A lone glutamate stands out at this site on a DUF1579 domain-containing protein from Planctomycetota. It is the only charged residue in a patch of strands, loops and helix otherwise lined with hydrophobic and small or neutral polar residues. The binder is a nanobody, and both chains are numbered sequentially, without an antibody numbering scheme. Every structure here is computed, and every outcome is inferred from those structures without any measurement.

Target: MEVTPCLDCLSAPAGTWTGLRVNPVSGESFPMSVEIDDGGRQFIGTVQTDEITFWRFSGHVVDGADFTADERAEWESALGREVTADLLLIEFEPETKLEGHFIRGTFRACIEDDAMTGIQVDGEYQHEFSLLWQS

Starting nanobody: QVQLVESGGGLVQAGGSLRLSCAASGSVSGVLKRGWYRQAPGKQRELVAAILLNGRTFYADSVKGRFTISRDNAKNTVYLQMNSLKPGDTAVYYCNLIQLRDGELEDYWGQGTQVTVSS

The predicted pose of the binder on its target:
């Protein structure tokens, strides 16, 4: 069974975003980067979560236009902002450790202008991150 | 480079209020985080409050409900409104700015402003 591409839907750009991830309890900040290899509605890439930790991830675009009220509330809480139908939302999960520490959980973010912002959900803890587009 | 200048410190009675300001000047771009830290004599510097690029805020447990961080991006200035002050809030308060410039994270600190809360 083949999946037909959605030609009029949002897709993620390829590229690299760099910035900070913040521990919500201590306020400690760590360097973070996300590189998306080829872009699209399904994508793979590399996430760095601190100075030494790098993982391959897989992810996909989430269509906020189709949210139920509960889904919208969940995403707006996660992002700390209103979710409009044209806001580019992504969700990705680490799959393969390249270096460093074990990490897990789901990364949820929006991409708007030159920023990628969101949260990493790891059980009952959430780390917030803010990244800016590189060149 | 970036320079940070704190203002608004001083002596205040317990229960009083102060508002700290921290203006950033110079090559300010790509700001990811603004924060306030404090250090009392003989103690380690501790986070008081922070505000991220997306506007999310963080507070130390000891100040939640009493202190509020805010920012004015047009003025490159961050504020700390401190209400219901206690003698335990006595410290030098430092502002912090982290930005991404030319692909590198840059971490800047102000000189500090003294806050003294008398009983």
């Amino acid at each position: 069974m083949e999946v037909t591409p959605c030609l009029d839907c949002l897709s993620a750009p390829a590229g690299t975003w760099t910035g900070l991830r913040v521990n919500p309890v201590s306020g400690e900040s760590f360097p973070m980067s996300v590189e998306i290899d080829d872009g699209g509605r399904q994508f793979i890439g590399t996430v760095q979560t601190d100075e030494i930790t790098f993982w391959r991830f897989s992810g996909h675009v989430v269509d906020g236009a189709d949210f139920t009220a509960d889904e919208r509330a969940e995403w707006e809480s996660a992002l700390g902002r209103e979710v409009t139908a044209d806001l580019l939302l992504i969700e990705f999960e680490p799959e393969t450790k390249l270096e460093g520490h074990f990490i897990r959980g789901t990364f949820r973010a929006c991409i708007e202008d030159d920023a990628m912002t969101g949260i990493q959900v790891d059980g009952e803890y959430q780390h917030e991150f803010s990244l800016l587009w590189q060149s | 480079q970036v320079q940070l200048v704190e203002s608004g410190g001083g002596l205040v009675q317990a229960g009083g209020s102060l508002r700290l300001s921290c203006a950033a000047s110079g090559s300010v771009s790509g700001v990811l985080k603004r924060g306030w830290y404090r250090q009392a004599p003989g103690k380690q510097r501790e986070l008081v409050a922070a505000i991220l690029l997306n506007g999310r805020t963080f507070y130390a447990d000891s100040v939640k409900g009493r202190f509020t961080i805010s920012r004015d991006n047009a003025k490159n200035t961050v504020y700390l409104q401190m209400n219901s002050l206690k003698p335990g809030d006595t410290a030098v308060y430092y502002c912090n700015l982290i930005q991404l410039r030319d692909g590198e994270l840059e971490d800047y600190w102000g000189q500090g402003t003294q806050v003294t809360v008398s009983s």

At the outset, the binder's Arg56 in CDR2 forms a salt bridge with that glutamate, Glu128. Nearby, CDR2 meets the target's Val22, Ser130 and Leu132, while CDR1 and CDR3 converge on the target's Leu20.

## Tryptophan at 105

Leu105→Trp, in the binder's CDR3, ranks lower than the starting design. Leucine rests against the target's Gly19, Leu20 and Pro31. Tryptophan leaves Gly19 and reaches Ser29 and Phe30, so the broad ring may fit this surface less snugly.

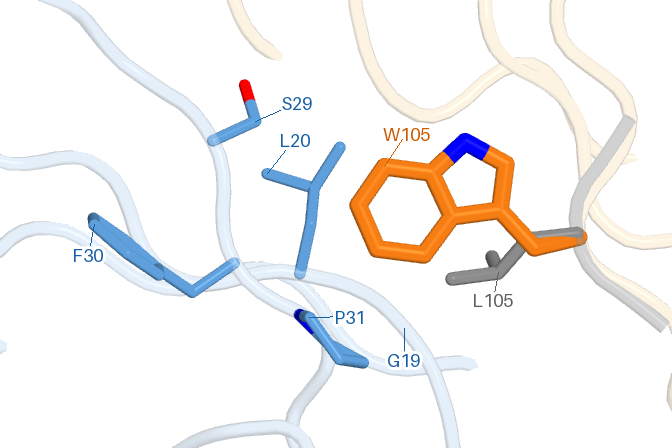
Leu105→Trp near the target's Gly19, Leu20, Ser29, Phe30 and Pro31, with the old side chain gray, the new one orange and target residues blue. Here and below, any dashes link polar atoms that lie close in one sampled model; the description keeps to bonds found in a majority of the models.

## Positions 56 and 100

The mutant combining Arg56→His in CDR2 and Leu100→Trp in CDR3 is expected to be a much weaker binder, and cannot be placed reliably on the target. Arginine supplies the salt bridge and hydrogen bonds to the backbone of the target's Ser77 and Ala78, which a shorter, mostly neutral histidine would struggle to replace. Tryptophan might also crowd the target's Thr18 and Gln134, where leucine sits. Either swap could be responsible.

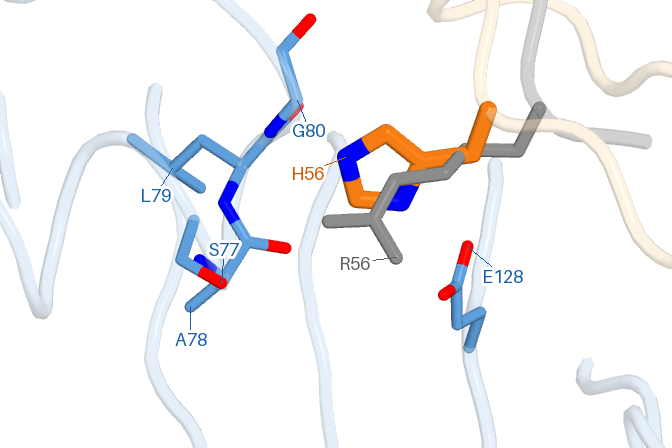
Arg56→His beside the target's Ser77, Ala78, Leu79, Gly80 and Glu128.

## Positions 32 and 58

Leu32→Ile in CDR1, together with Phe58→Tyr in CDR2, is predicted to be beneficial. Isoleucine preserves the contacts with the target's Gly19, Leu20 and Leu132. Tyrosine keeps a ring against Val22, Pro24 and Glu128 and adds a hydrogen bond to the glutamate. Elsewhere, the binder's Lys33 loses its bond to the target's Gly27 backbone, and Leu105 leaves the target's Leu20. The new hydroxyl is a plausible source of the gain, but neither swap is tested alone. Both are carried forward.

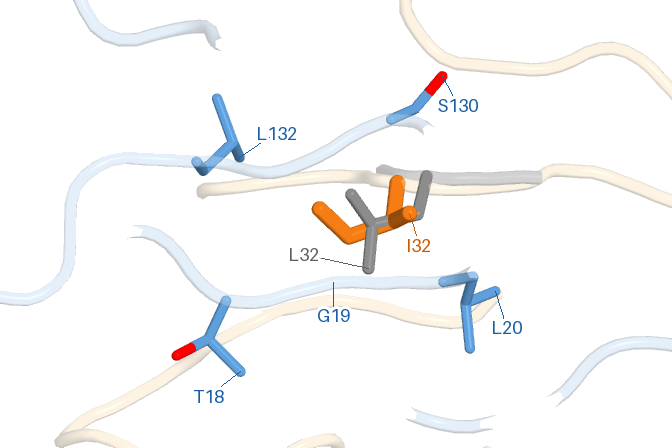
Leu32→Ile beside the target's Gly19, Leu20 and Leu132.

## Aspartate at 53

Leu53→Asp, in CDR2, ranks far below the best design so far and yields no dependable model of the complex. Leucine lies against the target's Ser130 and Leu132. Aspartate probably fares badly because it removes hydrophobic surface and brings a charge that is costly to shield from water.

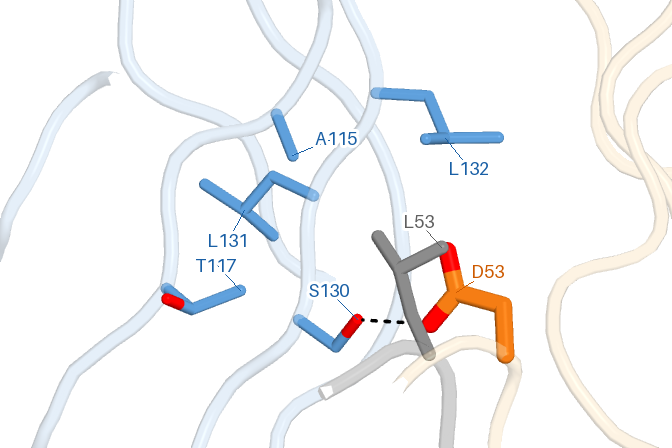
Leu53→Asp near the target's Ala115, Ser130 and Leu132.

## Alanine at 100

With Leu100→Ala, the nanobody is expected to be a stronger binder. Leucine contacts the target's Thr18, Leu132 and Gln134, whereas alanine only grazes Thr18 and Gln134. The backbone of the binder's Gly103 gains a hydrogen bond to Gln134, though Arg56 loses its bond to the target's Ala78. Less bulk may let CDR3 settle against the glutamine. This mutant becomes the best design so far.

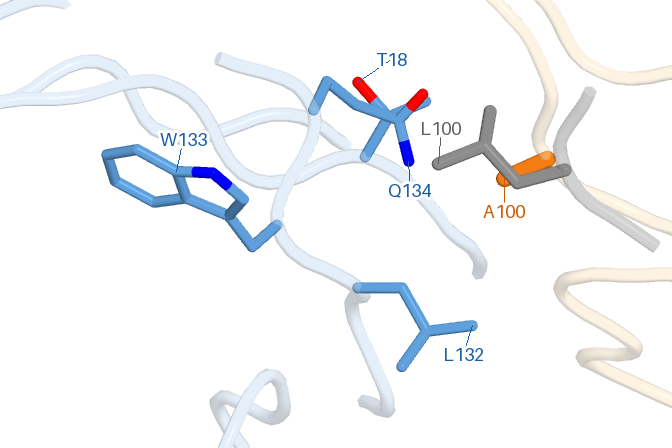
Leu100→Ala near the target's Thr18, Leu132 and Gln134.

## Positions 53 and 103

Pairing Leu53→Ile with Gly103→Arg in CDR3 is predicted to be neutral. Isoleucine maintains the packing on the target's Ser130 and Leu132. Arginine retains the backbone bond to Gln134, touches Thr16 and Gln134, and hydrogen-bonds to Ser135. The extra contacts bring no net advantage, and the pair is not kept.

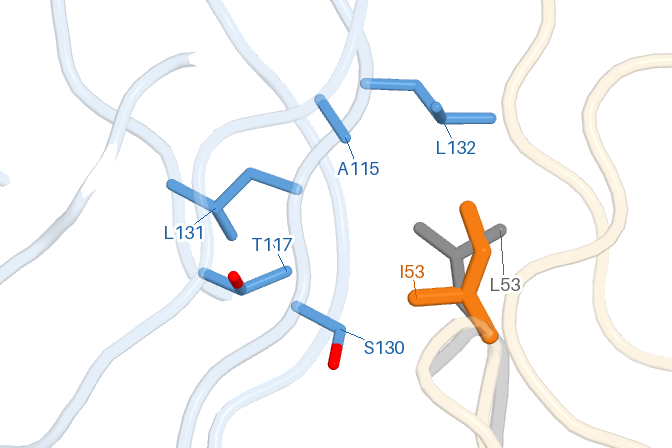
Leu53→Ile beside the target's Ser130, Leu131 and Leu132.

## Positions 53 and 102

Leu53→Thr with Asp102→Arg in CDR3 is predicted to be strongly deleterious. Threonine loses the target's Leu132 and scarcely reaches Ser130, while position 102 keeps its backbone bond to Gln134. The lost packing is the visible suspect, but the charge reversal could also contribute.

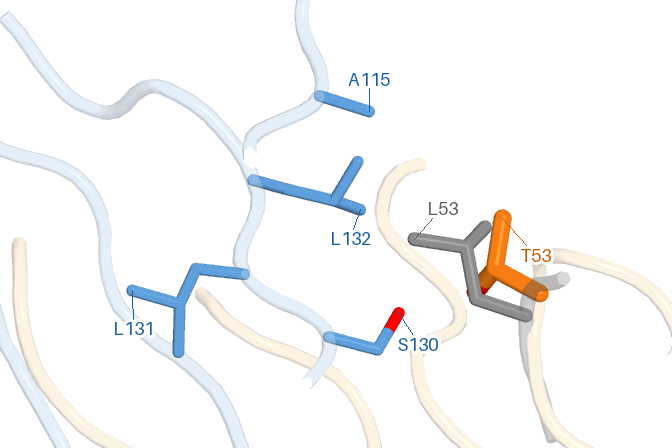
Leu53→Thr near the target's Ser130 and Leu132.

## Isoleucine at 53

On its own, Leu53→Ile ranks level with the best design so far. It covers the target's Ser130 and Leu132 as leucine does and also touches Leu131, while the binder's Ala100 closes on the target's Thr18. A hydrophobic side chain of equal size evidently serves, despite different branching. Leucine stays.

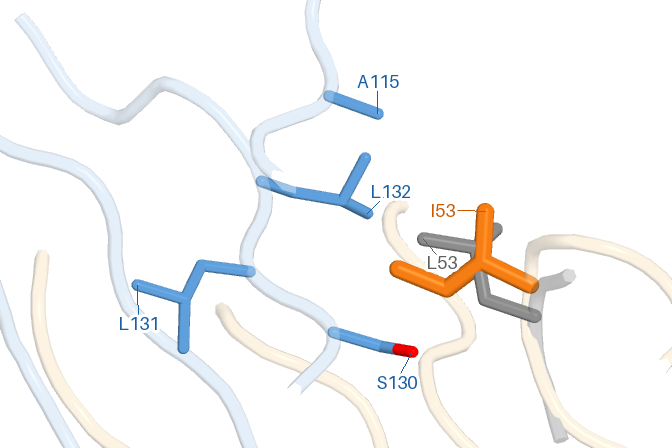
Leu53→Ile against the target's Ser130, Leu131 and Leu132.

## Positions 53 and 105

The double mutant Leu53→Gln and Leu105→His ranks much lower, with no trustworthy bound arrangement. Both swaps make a hydrophobic contact more polar: Leu53 meets the target's Ser130 and Leu132, and Leu105 now meets Thr18, Gly19 and Pro31. Their shares of the loss cannot be separated.

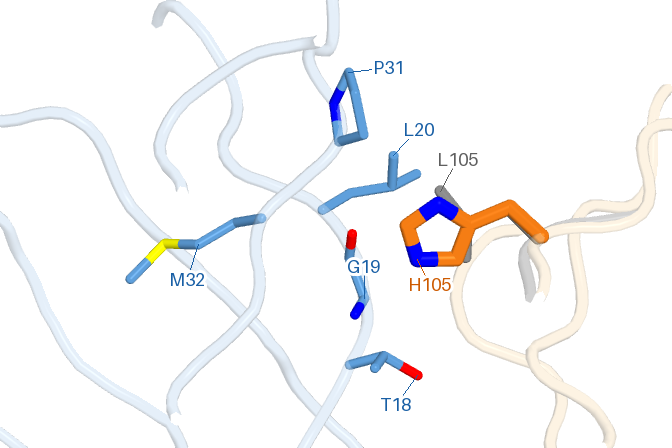
Leu105→His near the target's Thr18, Gly19 and Pro31.

## Asparagine at 30

Gly30→Asn, in CDR1, is expected to make a far weaker binder. Glycine just brushes the target's Leu132, and asparagine packs against it. The added contact does not explain the decline; the loop may need glycine's small size or backbone freedom.

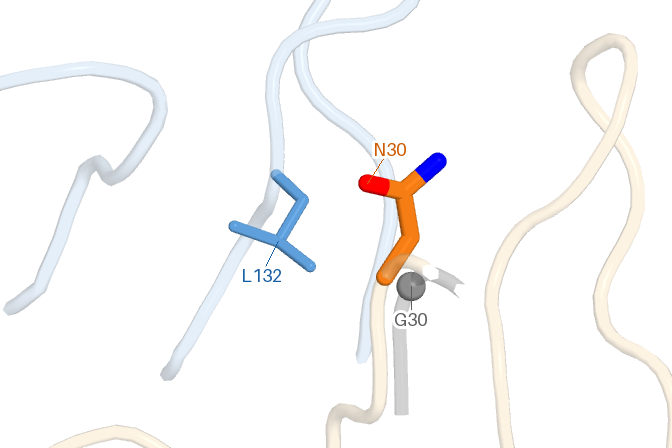
Gly30→Asn beside the target's Leu132.

## Threonine at 33

Lys33→Thr, also in CDR1, is predicted to be deleterious. Both residues touch the target's Leu20, but only lysine hydrogen-bonds to Ser29. Threonine is probably too short to provide hydrophobic contact and a distant polar tip at once.

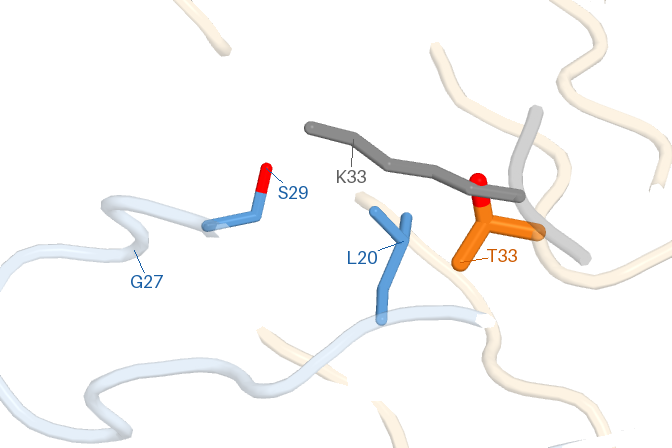
Lys33→Thr near the target's Leu20, Gly27 and Ser29.

## Alanine at 53

Leu53→Ala ranks far lower. The remaining methyl group hardly meets the target's Ser130 and misses Leu132. Since alanine introduces no charge or polar group, the result suggests that hydrophobic bulk itself matters here.

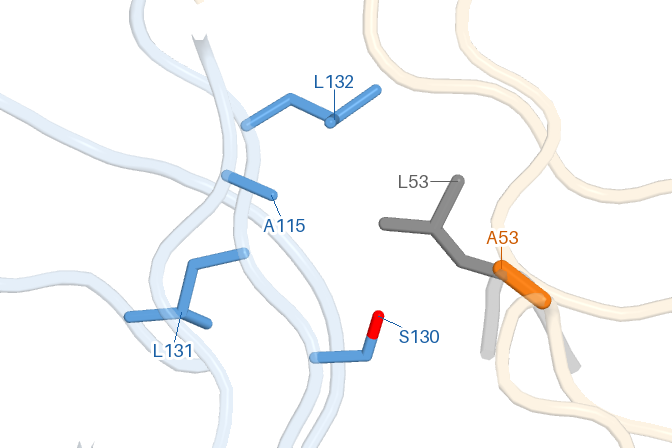
Leu53→Ala near the target's Ser130 and Leu132.

## Positions 101 and 102

Arg101→Leu and Asp102→Ser together give a CDR3 mutant that is expected to be a weaker binder. Position 101 still only skims the target's Gln134, and 102 retains its backbone bond to it. These unchanged contacts leave the loss unexplained.

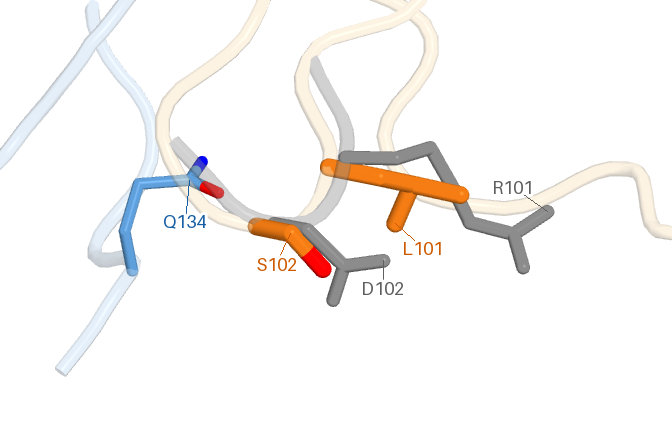
Arg101→Leu and Asp102→Ser beside the target's Gln134.

## Proline at 30

For Gly30→Pro, the predicted effect is severely deleterious. Like asparagine, proline turns a glancing contact with the target's Leu132 into firmer packing. Its ring also restricts the backbone, consistent with a need for space or flexibility in this part of CDR1.

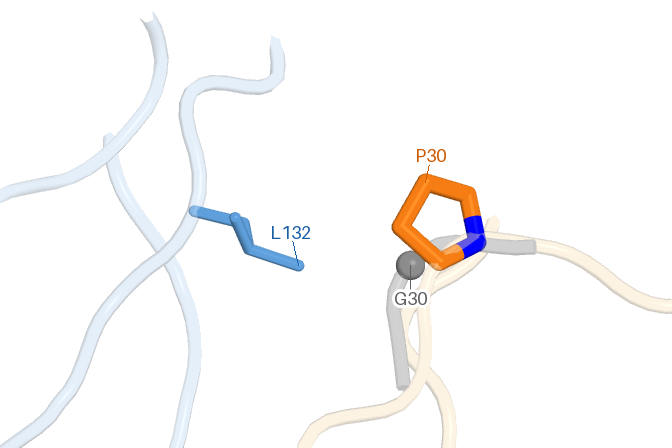
Gly30→Pro beside the target's Leu132.

## Tyrosine at 52

Leu52→Tyr, in CDR2, ranks higher than the best design so far. Both side chains rest on the target's Val22. With tyrosine present, the binder's Arg56 gains hydrogen bonds to the backbone of the target's Ala78 and Leu79, while Lys33 loses its bond to the target's Ser29. The ring may cover the valine better or help seat CDR2. The swap is carried forward.

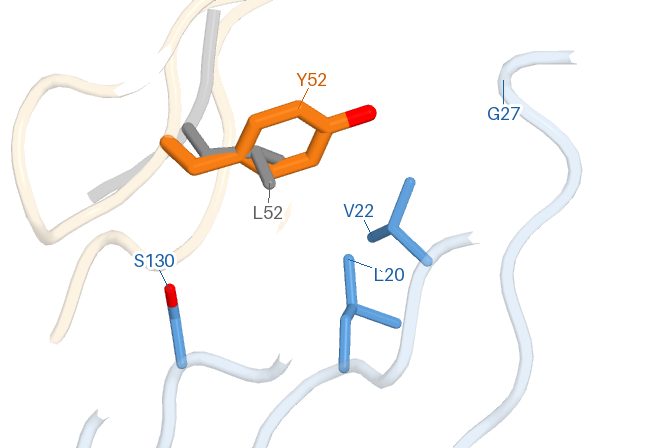
Leu52→Tyr near the target's Leu20, Val22, Gly27 and Ser130.

## Arginine at 103

Gly103→Arg alone is predicted to be neutral and is not retained. The backbone bond to the target's Gln134 persists, and arginine again adds packing on Thr16 and Gln134 and a hydrogen bond to Ser135. These contacts may merely repay the cost of ordering a long, flexible side chain.

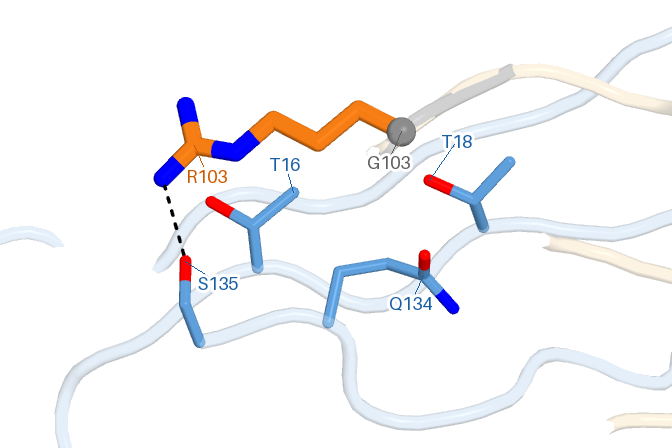
Gly103→Arg beside the target's Thr16, Gln134 and Ser135.

## Isoleucine at 30

Gly30→Ile ranks much lower. Isoleucine presses on the target's Leu132, but the binder's Ile32 and Leu53 both lose contact with it, while Arg56 picks up the target's Leu79. The new side chain seems to displace useful packing. Polar, cyclic and aliphatic replacements all fare badly, pointing to a need for glycine itself.

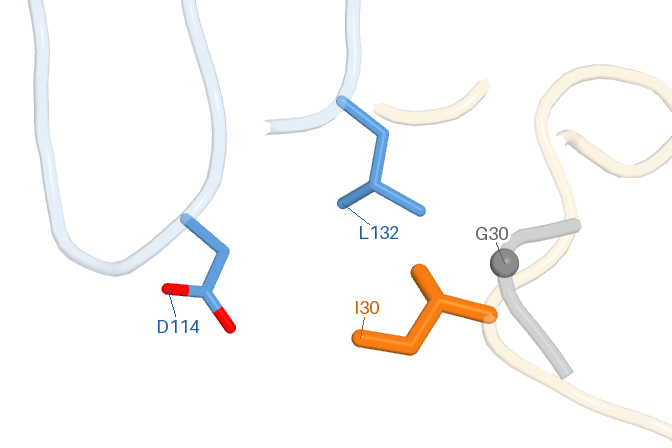
Gly30→Ile near the target's Asp114 and Leu132.

## What the target favors

The best design overall carries Leu32→Ile, Leu52→Tyr, Phe58→Tyr and Leu100→Ala. It ranks far above the start, and its interface is predicted with confidence.

Final nanobody: QVQLVESGGGLVQAGGSLRLSCAASGSVSGVIKRGWYRQAPGKQRELVAAIYLNGRTYYADSVKGRFTISRDNAKNTVYLQMNSLKPGDTAVYYCNLIQARDGELEDYWGQGTQVTVSS

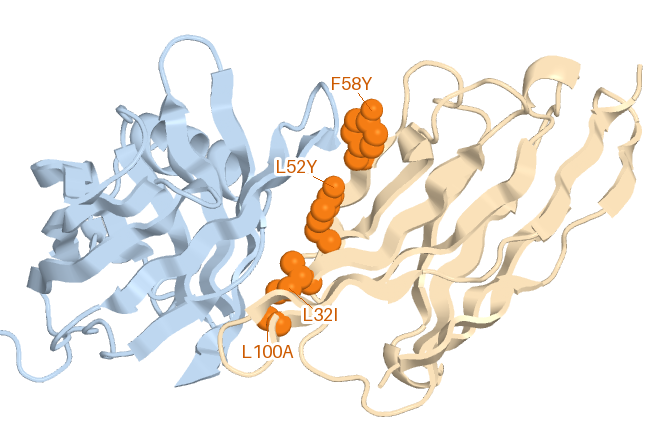
The final complex, with the target pale blue, the binder pale orange and side chains that differ from the start as orange spheres.

The predictions favor a hydrophobic center. The binder's Ile32 and Leu53 share the target's Leu132, and position 53 needs a full-sized aliphatic side chain, either leucine or isoleucine. The binder's Ile32, Lys33 and Ile98 gather on the target's Leu20, Tyr52 covers Val22, and Leu105 lies over Thr18, Gly19 and Pro31.

Polar contacts frame this center. The binder's Arg56 links the target's Glu128 to the backbone of Ala78 and Leu79, and appears worth keeping, although it is never changed alone. In the final model, Tyr58 packs on the target's Ser26 and Gly27 and bonds to the Ser26 backbone instead of Glu128, so its partner is not fixed. A small residue at 100 suits CDR3, whose backbone at 102 and 103 bonds to the target's Gln134.

The predictions argue against replacing the binder's Gly30, putting a small or charged residue at 53, shortening Lys33 to threonine, or enlarging Leu105 to tryptophan. On this surface, an added contact is no guarantee of a better design, and preserving the packing around the target's Leu132 appears to count for more.